# Mutating a minibinder against a Caenispirillum salinarum protein

The target was a Tat pathway signal sequence domain protein from Caenispirillum salinarum: MRCKHLLAPVALCGALGVCLPAQAEEPARPVTVELNKLETAGGDCRVTWVLNNASSHDYDRLKLDIVAFDANGVVAKRLGAEMGPLPAEATRVKLFDLAGLTCQGISRLLLNGVLTCETGADAGADACATVPGTASRAAVPFIQ

The starting design was an 80-residue minibinder: EEIYTLNFGGVELKLSKEILREIRNASSIYIDKDGNYYIEPEPLYNALKKEFPGIDKEKLKEDIKNDPKLKQKFIKLLTQ

Folding the sequences together gives this model.
Amino acid sequence: MRCKHLLAPVALCGALGVCLPAQAEEPARPVTVELNKLETAGGDCRVTWVLNNASSHDYDRLKLDIVAFDANGVVAKRLGAEMGPLPAEATRVKLFDLAGLTCQGISRLLLNGVLTCETGADAGADACATVPGTASRAAVPFIQ
Amino acid sequence: EEIYTLNFGGVELKLSKEILREIRNASSIYIDKDGNYYIEPEPLYNALKKEFPGIDKEKLKEDIKNDPKLKQKFIKLLTQ
């Protein structure tokens, strides 16, 4: 009397095989900021940032709130770092000096937030809704 | 104390290490895929006028566009 249960689960498995197109369509954080290098420059620590904008939006301004911690984990410096302009689908390299800090005196950098985000005129509200992703190739972490 | 002097934006700039750091950090200096440096005029003007209030924005833009030796010298000061 019972029909086999095979038909319904197999048919739904076929429908479930339709993976959401979002699996590579749009990254969760389309802008990434990589701490690429730290080098001593005349008593300062020069930071090389590599910025990647994987979105279709131009950023005219992207000012980040950056915090540096000393070797004891105490806040040593907090500054606004302007990363823009950053065109759509571009990679840029930006140099930035942390005044009065040696690179050896830094235990980590923190992206504390975004101070200013400005996009082109009709860019969607979502262009500034997410904080950039962070990564580090340097000796110290770059965290959020 | 090391002071660098150049005429830029219609003003004689006298640039200490400290002023160069402030300008470098406030400016938008980029390196393209070919290794060429670019500097955005508007952020640069805004940084320079704090130390050199007589600086002329339009002359600065002209200097960046039309005097590649001056631009290159200035960028070297900011990136050394």

The target site comprised strand residues Asp44, Arg46, Arg92, Val93, Lys94, Leu95, Phe96 and Asp97, plus loop residues Met83, Gly84, Pro85, Ala99 and Gly100. All structures and outcomes here were computed, and none was measured in an assay. Every mutation was made in the binder, and each mutant was built on and compared with the current lead, the best design up to that point.

## Ser28Tyr/Asn46Asp

Ser28 sat in a loop and Asn46 in helix 2. Their contacts were unknown, because the starting design could not be placed reliably on the target. When this pair was modeled, the complex was destabilized. The mutant had no dependable placement either, so contacts could not explain the result.

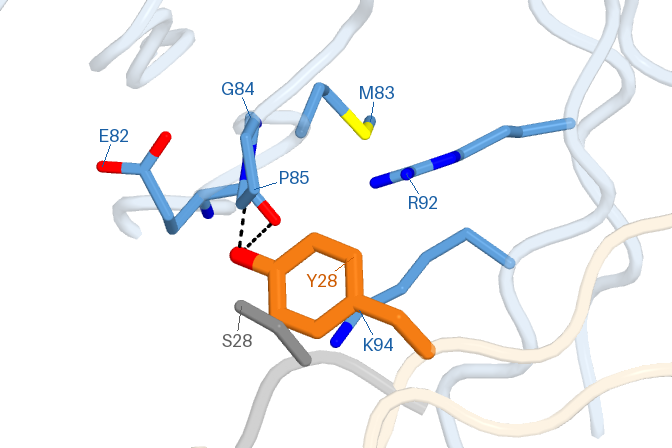
Ser28Tyr, with the old side chain in gray, the new one in orange and target residues, including Pro85, Arg92 and Lys94, in blue. Only one of the repeated predictions is pictured each time, with dashes for its possible hydrogen bonds; the discussion ignores those that don't recur across predictions.

## Phe8Leu/Asn25Ser

These mutations shortened Phe8 in strand 1 and Asn25 in helix 1, neither with known partners. By the model's reckoning, the mutant was a weaker binder than the current lead. Its position remained uncertain, as did the cause.

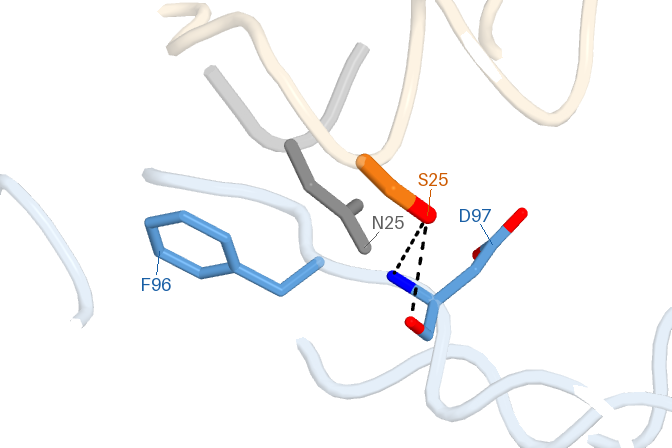
Asn25Ser with target Phe96 and Asp97.

## Arg21Gln/Ile29Gln/Leu78Ile

Glutamine replaced a charged residue in helix 1 and a hydrophobic one in strand 3, while Leu78 in helix 4 became its isomer. None had assignable contacts. The prediction was a loss in affinity, again with no trustworthy structure to interpret.

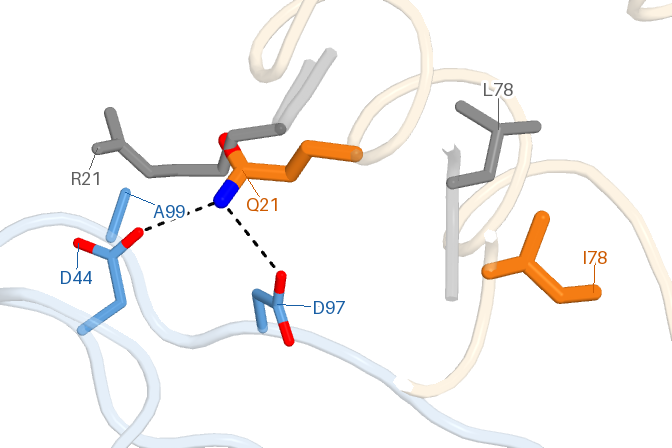
Arg21Gln/Leu78Ile with target Asp44, Asp97 and Ala99.

## Arg24Gly/Thr79Ile

Arg24 in helix 1 gave up its side chain and Thr79 in helix 4 became hydrophobic, their original partners likewise unknown. The pair was predicted to make the design bind worse. No clear binding mode emerged to show why, and the starting design remained the current lead.

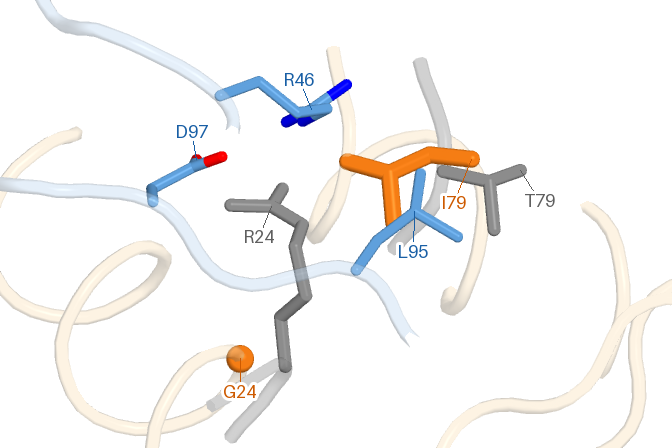
Arg24Gly/Thr79Ile with target Arg46, Leu95 and Asp97.

## Leu6Phe/Ile29Phe

Two aliphatic residues without established contacts, in strands 1 and 3, became aromatic. This raised predicted affinity greatly, and both mutations were carried forward.

The binder now had a defined position. Phe29 packed against target Val93 and Leu95 and made a backbone-to-backbone hydrogen bond with that valine, whereas Phe6 made no consistent contact. Covering this hydrophobic patch with a ring was the likelier explanation, although neither mutation was tested alone.

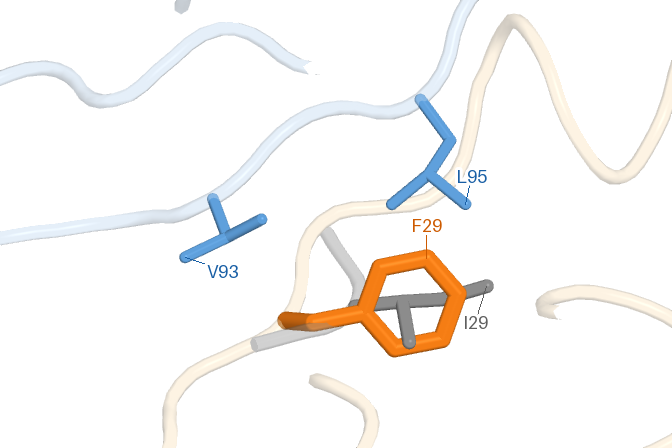
Ile29Phe with target Val93 and Leu95, the earlier binder superimposed on the mutant's pose.

## Asn25Ala/Ser28Gly

Asn25 had rested against target Phe96 and hydrogen-bonded to the backbone of target Asp97. Ser28 had only grazed target Arg92, Val93 and Lys94. With both mutations introduced, computed affinity fell sharply.

The binder could no longer be placed reliably. Removing the Asn25 contacts while loosening the loop may have been too much in this particular background.

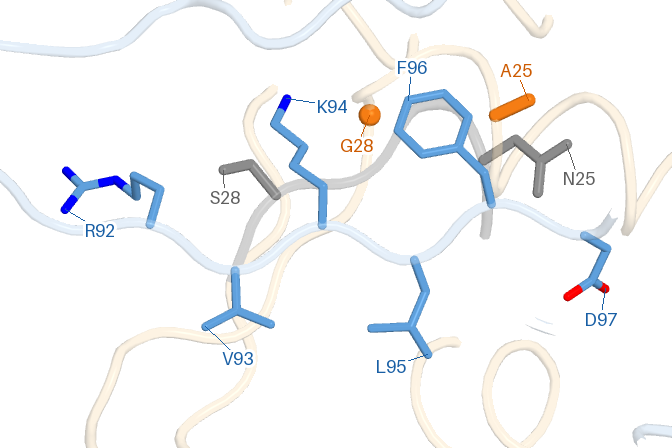
Asn25Ala/Ser28Gly with the target strand from Arg92 to Asp97.

## Ala26Ser/Ser28Gly

The same glycine substitution came with a change at Ala26, a helix 1 residue that had lightly brushed target Lys94. When the pair was modeled, the complex was stabilized, and this mutant became the current lead.

The backbones of Ser26 and Phe29 now hydrogen-bonded to target Lys94, in place of Ser27's, while Gly28 made no lasting contact. The backbone pairing with target Val93 passed from Phe29 to Ile31. Target Arg92 gained a hydrogen bond from Tyr30 but lost its salt bridge to Glu40. Glycine's flexibility may have let strand 3 settle differently, but its share could not be separated from serine's.

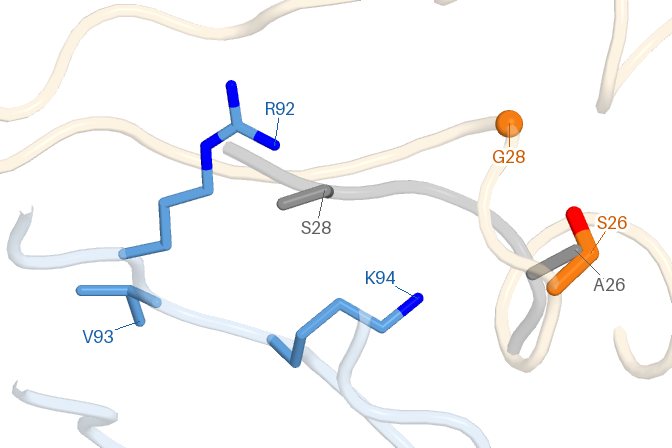
Ala26Ser/Ser28Gly with target Arg92, Val93 and Lys94.

## Ser26Ala/Ser27Val

Ser26 had bonded through its backbone to target Lys94, and Ser27 had hydrogen-bonded to the backbone of target Gly84. The model rated this mutant a far weaker binder than the current lead.

The binder shifted, leaving both new residues with only glancing contacts, and Phe29 lost its bond to target Lys94. A bulkier, branched side chain may have fitted poorly at position 27, at the end of helix 1.

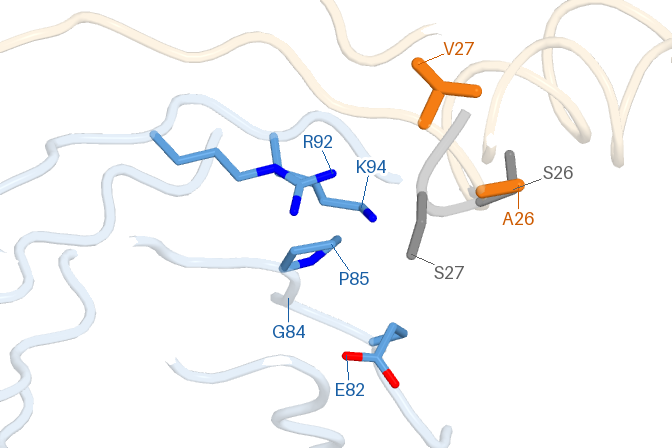
Ser26Ala/Ser27Val with target residues including Gly84, Arg92 and Lys94.

## Ser27Pro/Ile31Arg/Leu78Arg

Ser27 had bonded to target Gly84, Ile31 had packed against target Val93 and Leu95, and Leu78 had skimmed target Arg46. The computed result was a large loss in affinity.

No reliable placement survived. Putting a charge on the hydrophobic patch was one plausible cause, and proline's restriction of the backbone was another.

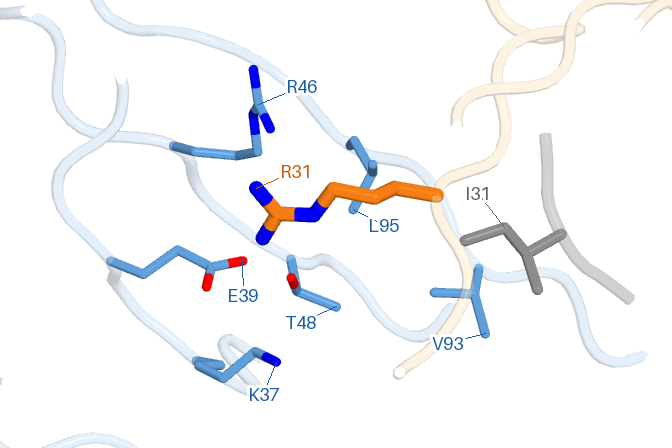
Ile31Arg overlaid on the earlier design's pose, with target residues including Arg46, Val93 and Leu95.

## Ser27Trp/Tyr30Glu/Asp32Tyr

Besides Ser27, the partner of target Gly84, this mutant changed two strand 3 residues. Tyr30 had packed against and hydrogen-bonded to target Arg92, while Asp32 had just reached target Thr91 and Val93. The three mutations were predicted to make binding much worse.

The binding mode became uncertain. Glutamate might have seemed a natural partner for arginine, but losing the tyrosine ring or crowding position 27 could have outweighed any attraction.

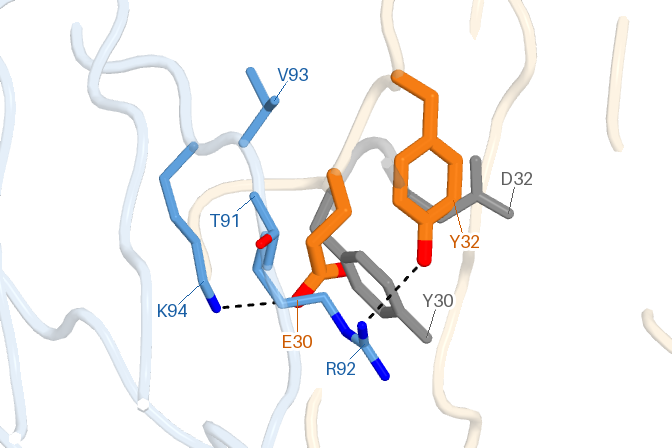
Tyr30Glu/Asp32Tyr with target Thr91, Arg92, Val93 and Lys94.

## Ile31Val/Leu78Gln

Ile31, which had spanned target Val93 and Leu95, was trimmed by one carbon. Leu78, in marginal contact with target Arg46, became polar. This lowered modeled affinity greatly.

Val31 kept the backbone bond and packing with target Val93, but neither it nor Phe29 packed against target Leu95 any longer. Tyr30 also lost its bond to target Arg92, and Gln78 had no steady partner. The contacts suggested that isoleucine's reach and shape mattered, though Leu78Gln could have contributed.

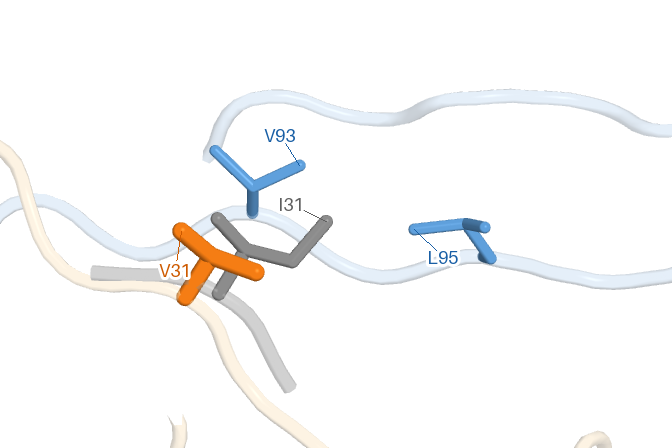
Ile31Val with target Val93 and Leu95.

## Arg24Tyr/Tyr30Met

Arg24 had formed a salt bridge with target Asp97 while lying against the like-charged target Arg46. Tyr30 had engaged target Arg92. With these mutations introduced, predicted affinity fell steeply.

The mutant had no credible placement. Tyrosine could not supply the salt bridge and methionine lacked a hydroxyl, so two polar anchors were probably removed together.

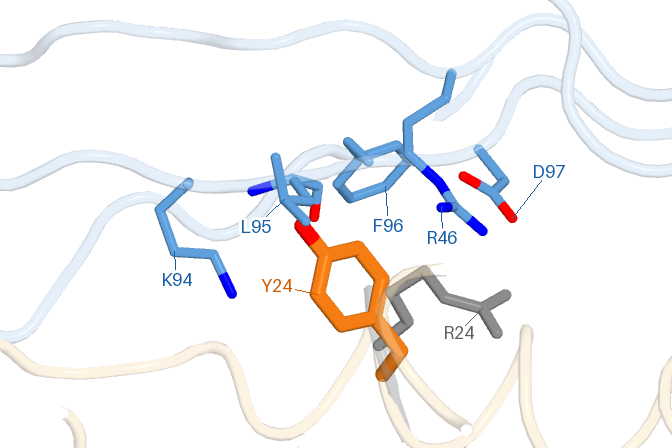
Arg24Tyr overlaid on the earlier design's pose, with target residues including Arg46 and Asp97.

## Asn25Ala/Ser26Ile/Ser27Ala

Three consecutive helix 1 residues became nonpolar. They had hydrogen-bonded to target Asp97, Lys94 and Gly84, respectively. When the trio was modeled, the complex was greatly stabilized, and all three mutations were kept.

Ala25 and Ile26 touched the target only lightly, and the Ala27 backbone bonded to target Lys94. The binder shifted so that Arg21 packed against target Asp44 instead of Asp97. Arg24 stopped pressing on target Arg46 and gained packing and a backbone-to-backbone bond with target Asp97. The benefit was probably indirect, through better seating of these arginines against acidic residues. Asn25Ala had also appeared in a much poorer mutant, which suggested that its neighbors mattered.

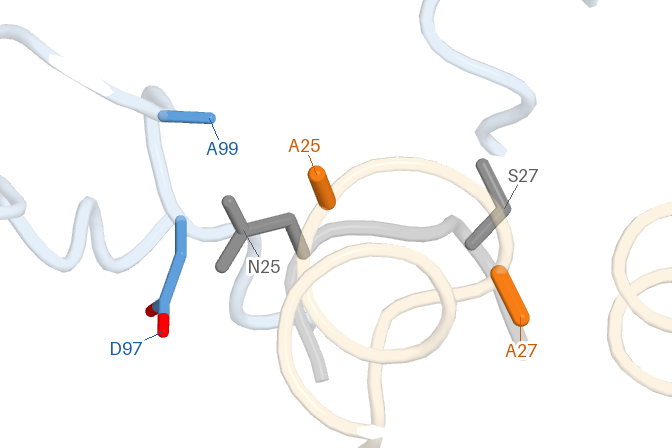
Asn25Ala/Ser27Ala with target Asp97 and Ala99, the earlier binder superimposed on the mutant's pose.

## Arg21Tyr/Ile26Val

Arg21 had made a salt bridge with target Asp44, and Ile26 had grazed target Phe96. By the model's estimate, this mutant bound more weakly than the current lead.

Tyr21 scarcely reached target Asp44, and Arg24 lost its salt bridge to target Asp97. New contacts, including a backbone bond between Val26 and target Glu82, apparently did not make up for the missing charge pairs.

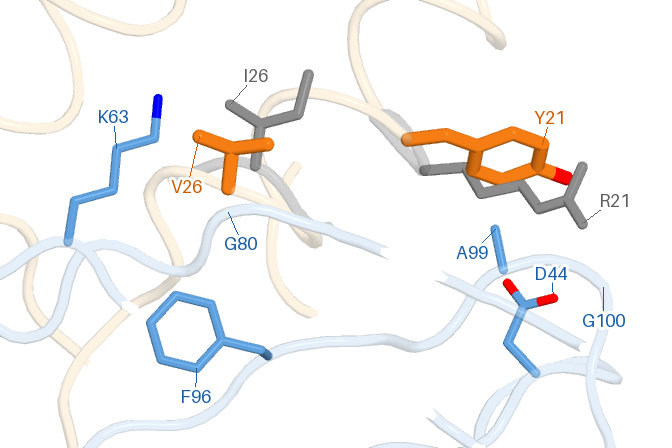
Arg21Tyr/Ile26Val with target residues including Asp44 and Phe96.

## Gly28Trp/Ile31Leu

Gly28 had lain lightly against target Lys94, Leu95 and Phe96, while Ile31 had still covered target Val93 and Leu95. The prediction was a large loss in affinity.

The binder's position became unreliable. Tryptophan may have crowded or stiffened the loop, and leucine's different branching may have suited the strand less well.

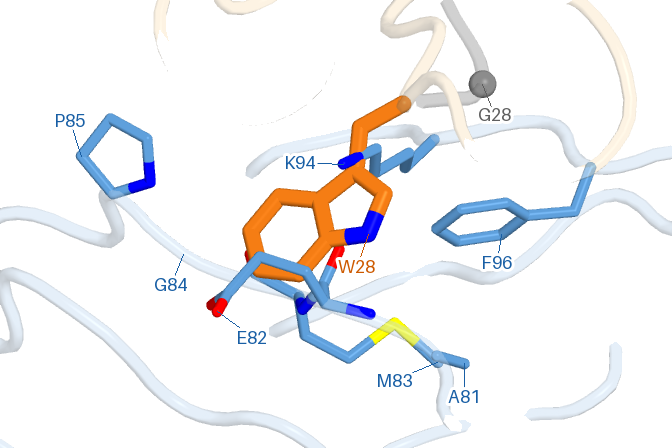
Gly28Trp overlaid on the earlier design's pose, with target residues including Met83, Lys94 and Phe96.

## Ala25Tyr/Glu40Trp

Ala25 had brushed target Phe96, Asp97 and Ala99. Glu40, in a loop, had packed against target Pro85 and formed a salt bridge with target Arg92. The pair was predicted to make the design bind worse.

Tyr25 packed against target Lys77, Leu79 and Ala99 and bonded to the backbone of target Arg78. Trp40 kept the proline contact but not the salt bridge, and Arg24 lost its bridge to target Asp97. Added packing again seemed a poor trade for paired charges.

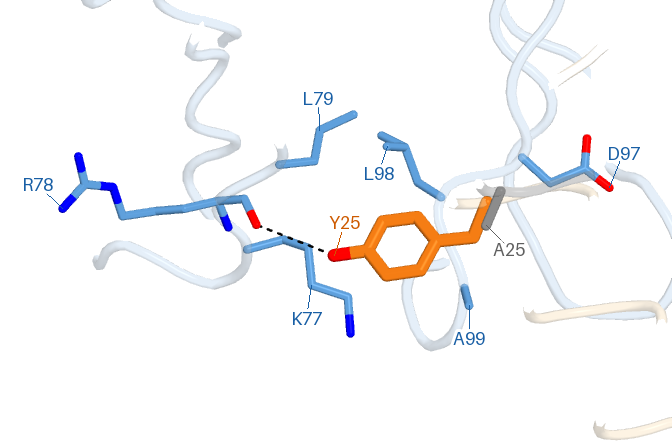
Ala25Tyr with target residues including Lys77, Arg78, Leu79 and Ala99.

## The resulting design and what the target favored

The best design carried Leu6Phe/Asn25Ala/Ala26Ile/Ser27Ala/Ser28Gly/Ile29Phe. It had a confidently modeled interface and was predicted to bind far better than the start.

Its sequence was: EEIYTFNFGGVELKLSKEILREIRAIAGFYIDKDGNYYIEPEPLYNALKKEFPGIDKEKLKEDIKNDPKLKQKFIKLLTQ

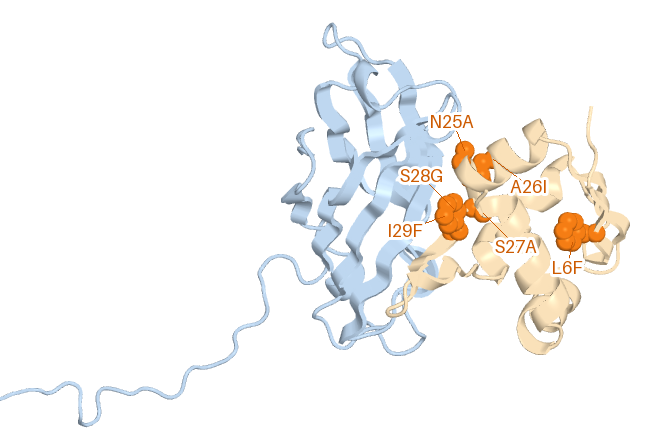
The whole final complex, with the target in pale blue, the binder in pale orange and side chains that differ from the start as orange spheres.

The predictions favored a binder strand paired with the target's strand, with Phe29 backbone-bonded to target Leu95 and Ile31 to target Val93. An aromatic ring at 29 and isoleucine at 31 covered that hydrophobic patch. Between them, Tyr30 offered a ring and a hydroxyl, packing against target Lys94 and hydrogen-bonding to it and to the backbone of target Gly84.

Around this core, the predictions favored complementary charges: binder Arg21, Arg24 and Glu40 facing target Asp44, Asp97 and Arg92, respectively. Binder Glu40 and Pro43 also packed against target Pro85, and small residues suited binder positions 27 and 28.

The changes to avoid, all inferred from combined mutations, were bulk at 27 or 28, replacing Tyr30 or Ile31, and trading salt bridges for aromatic packing.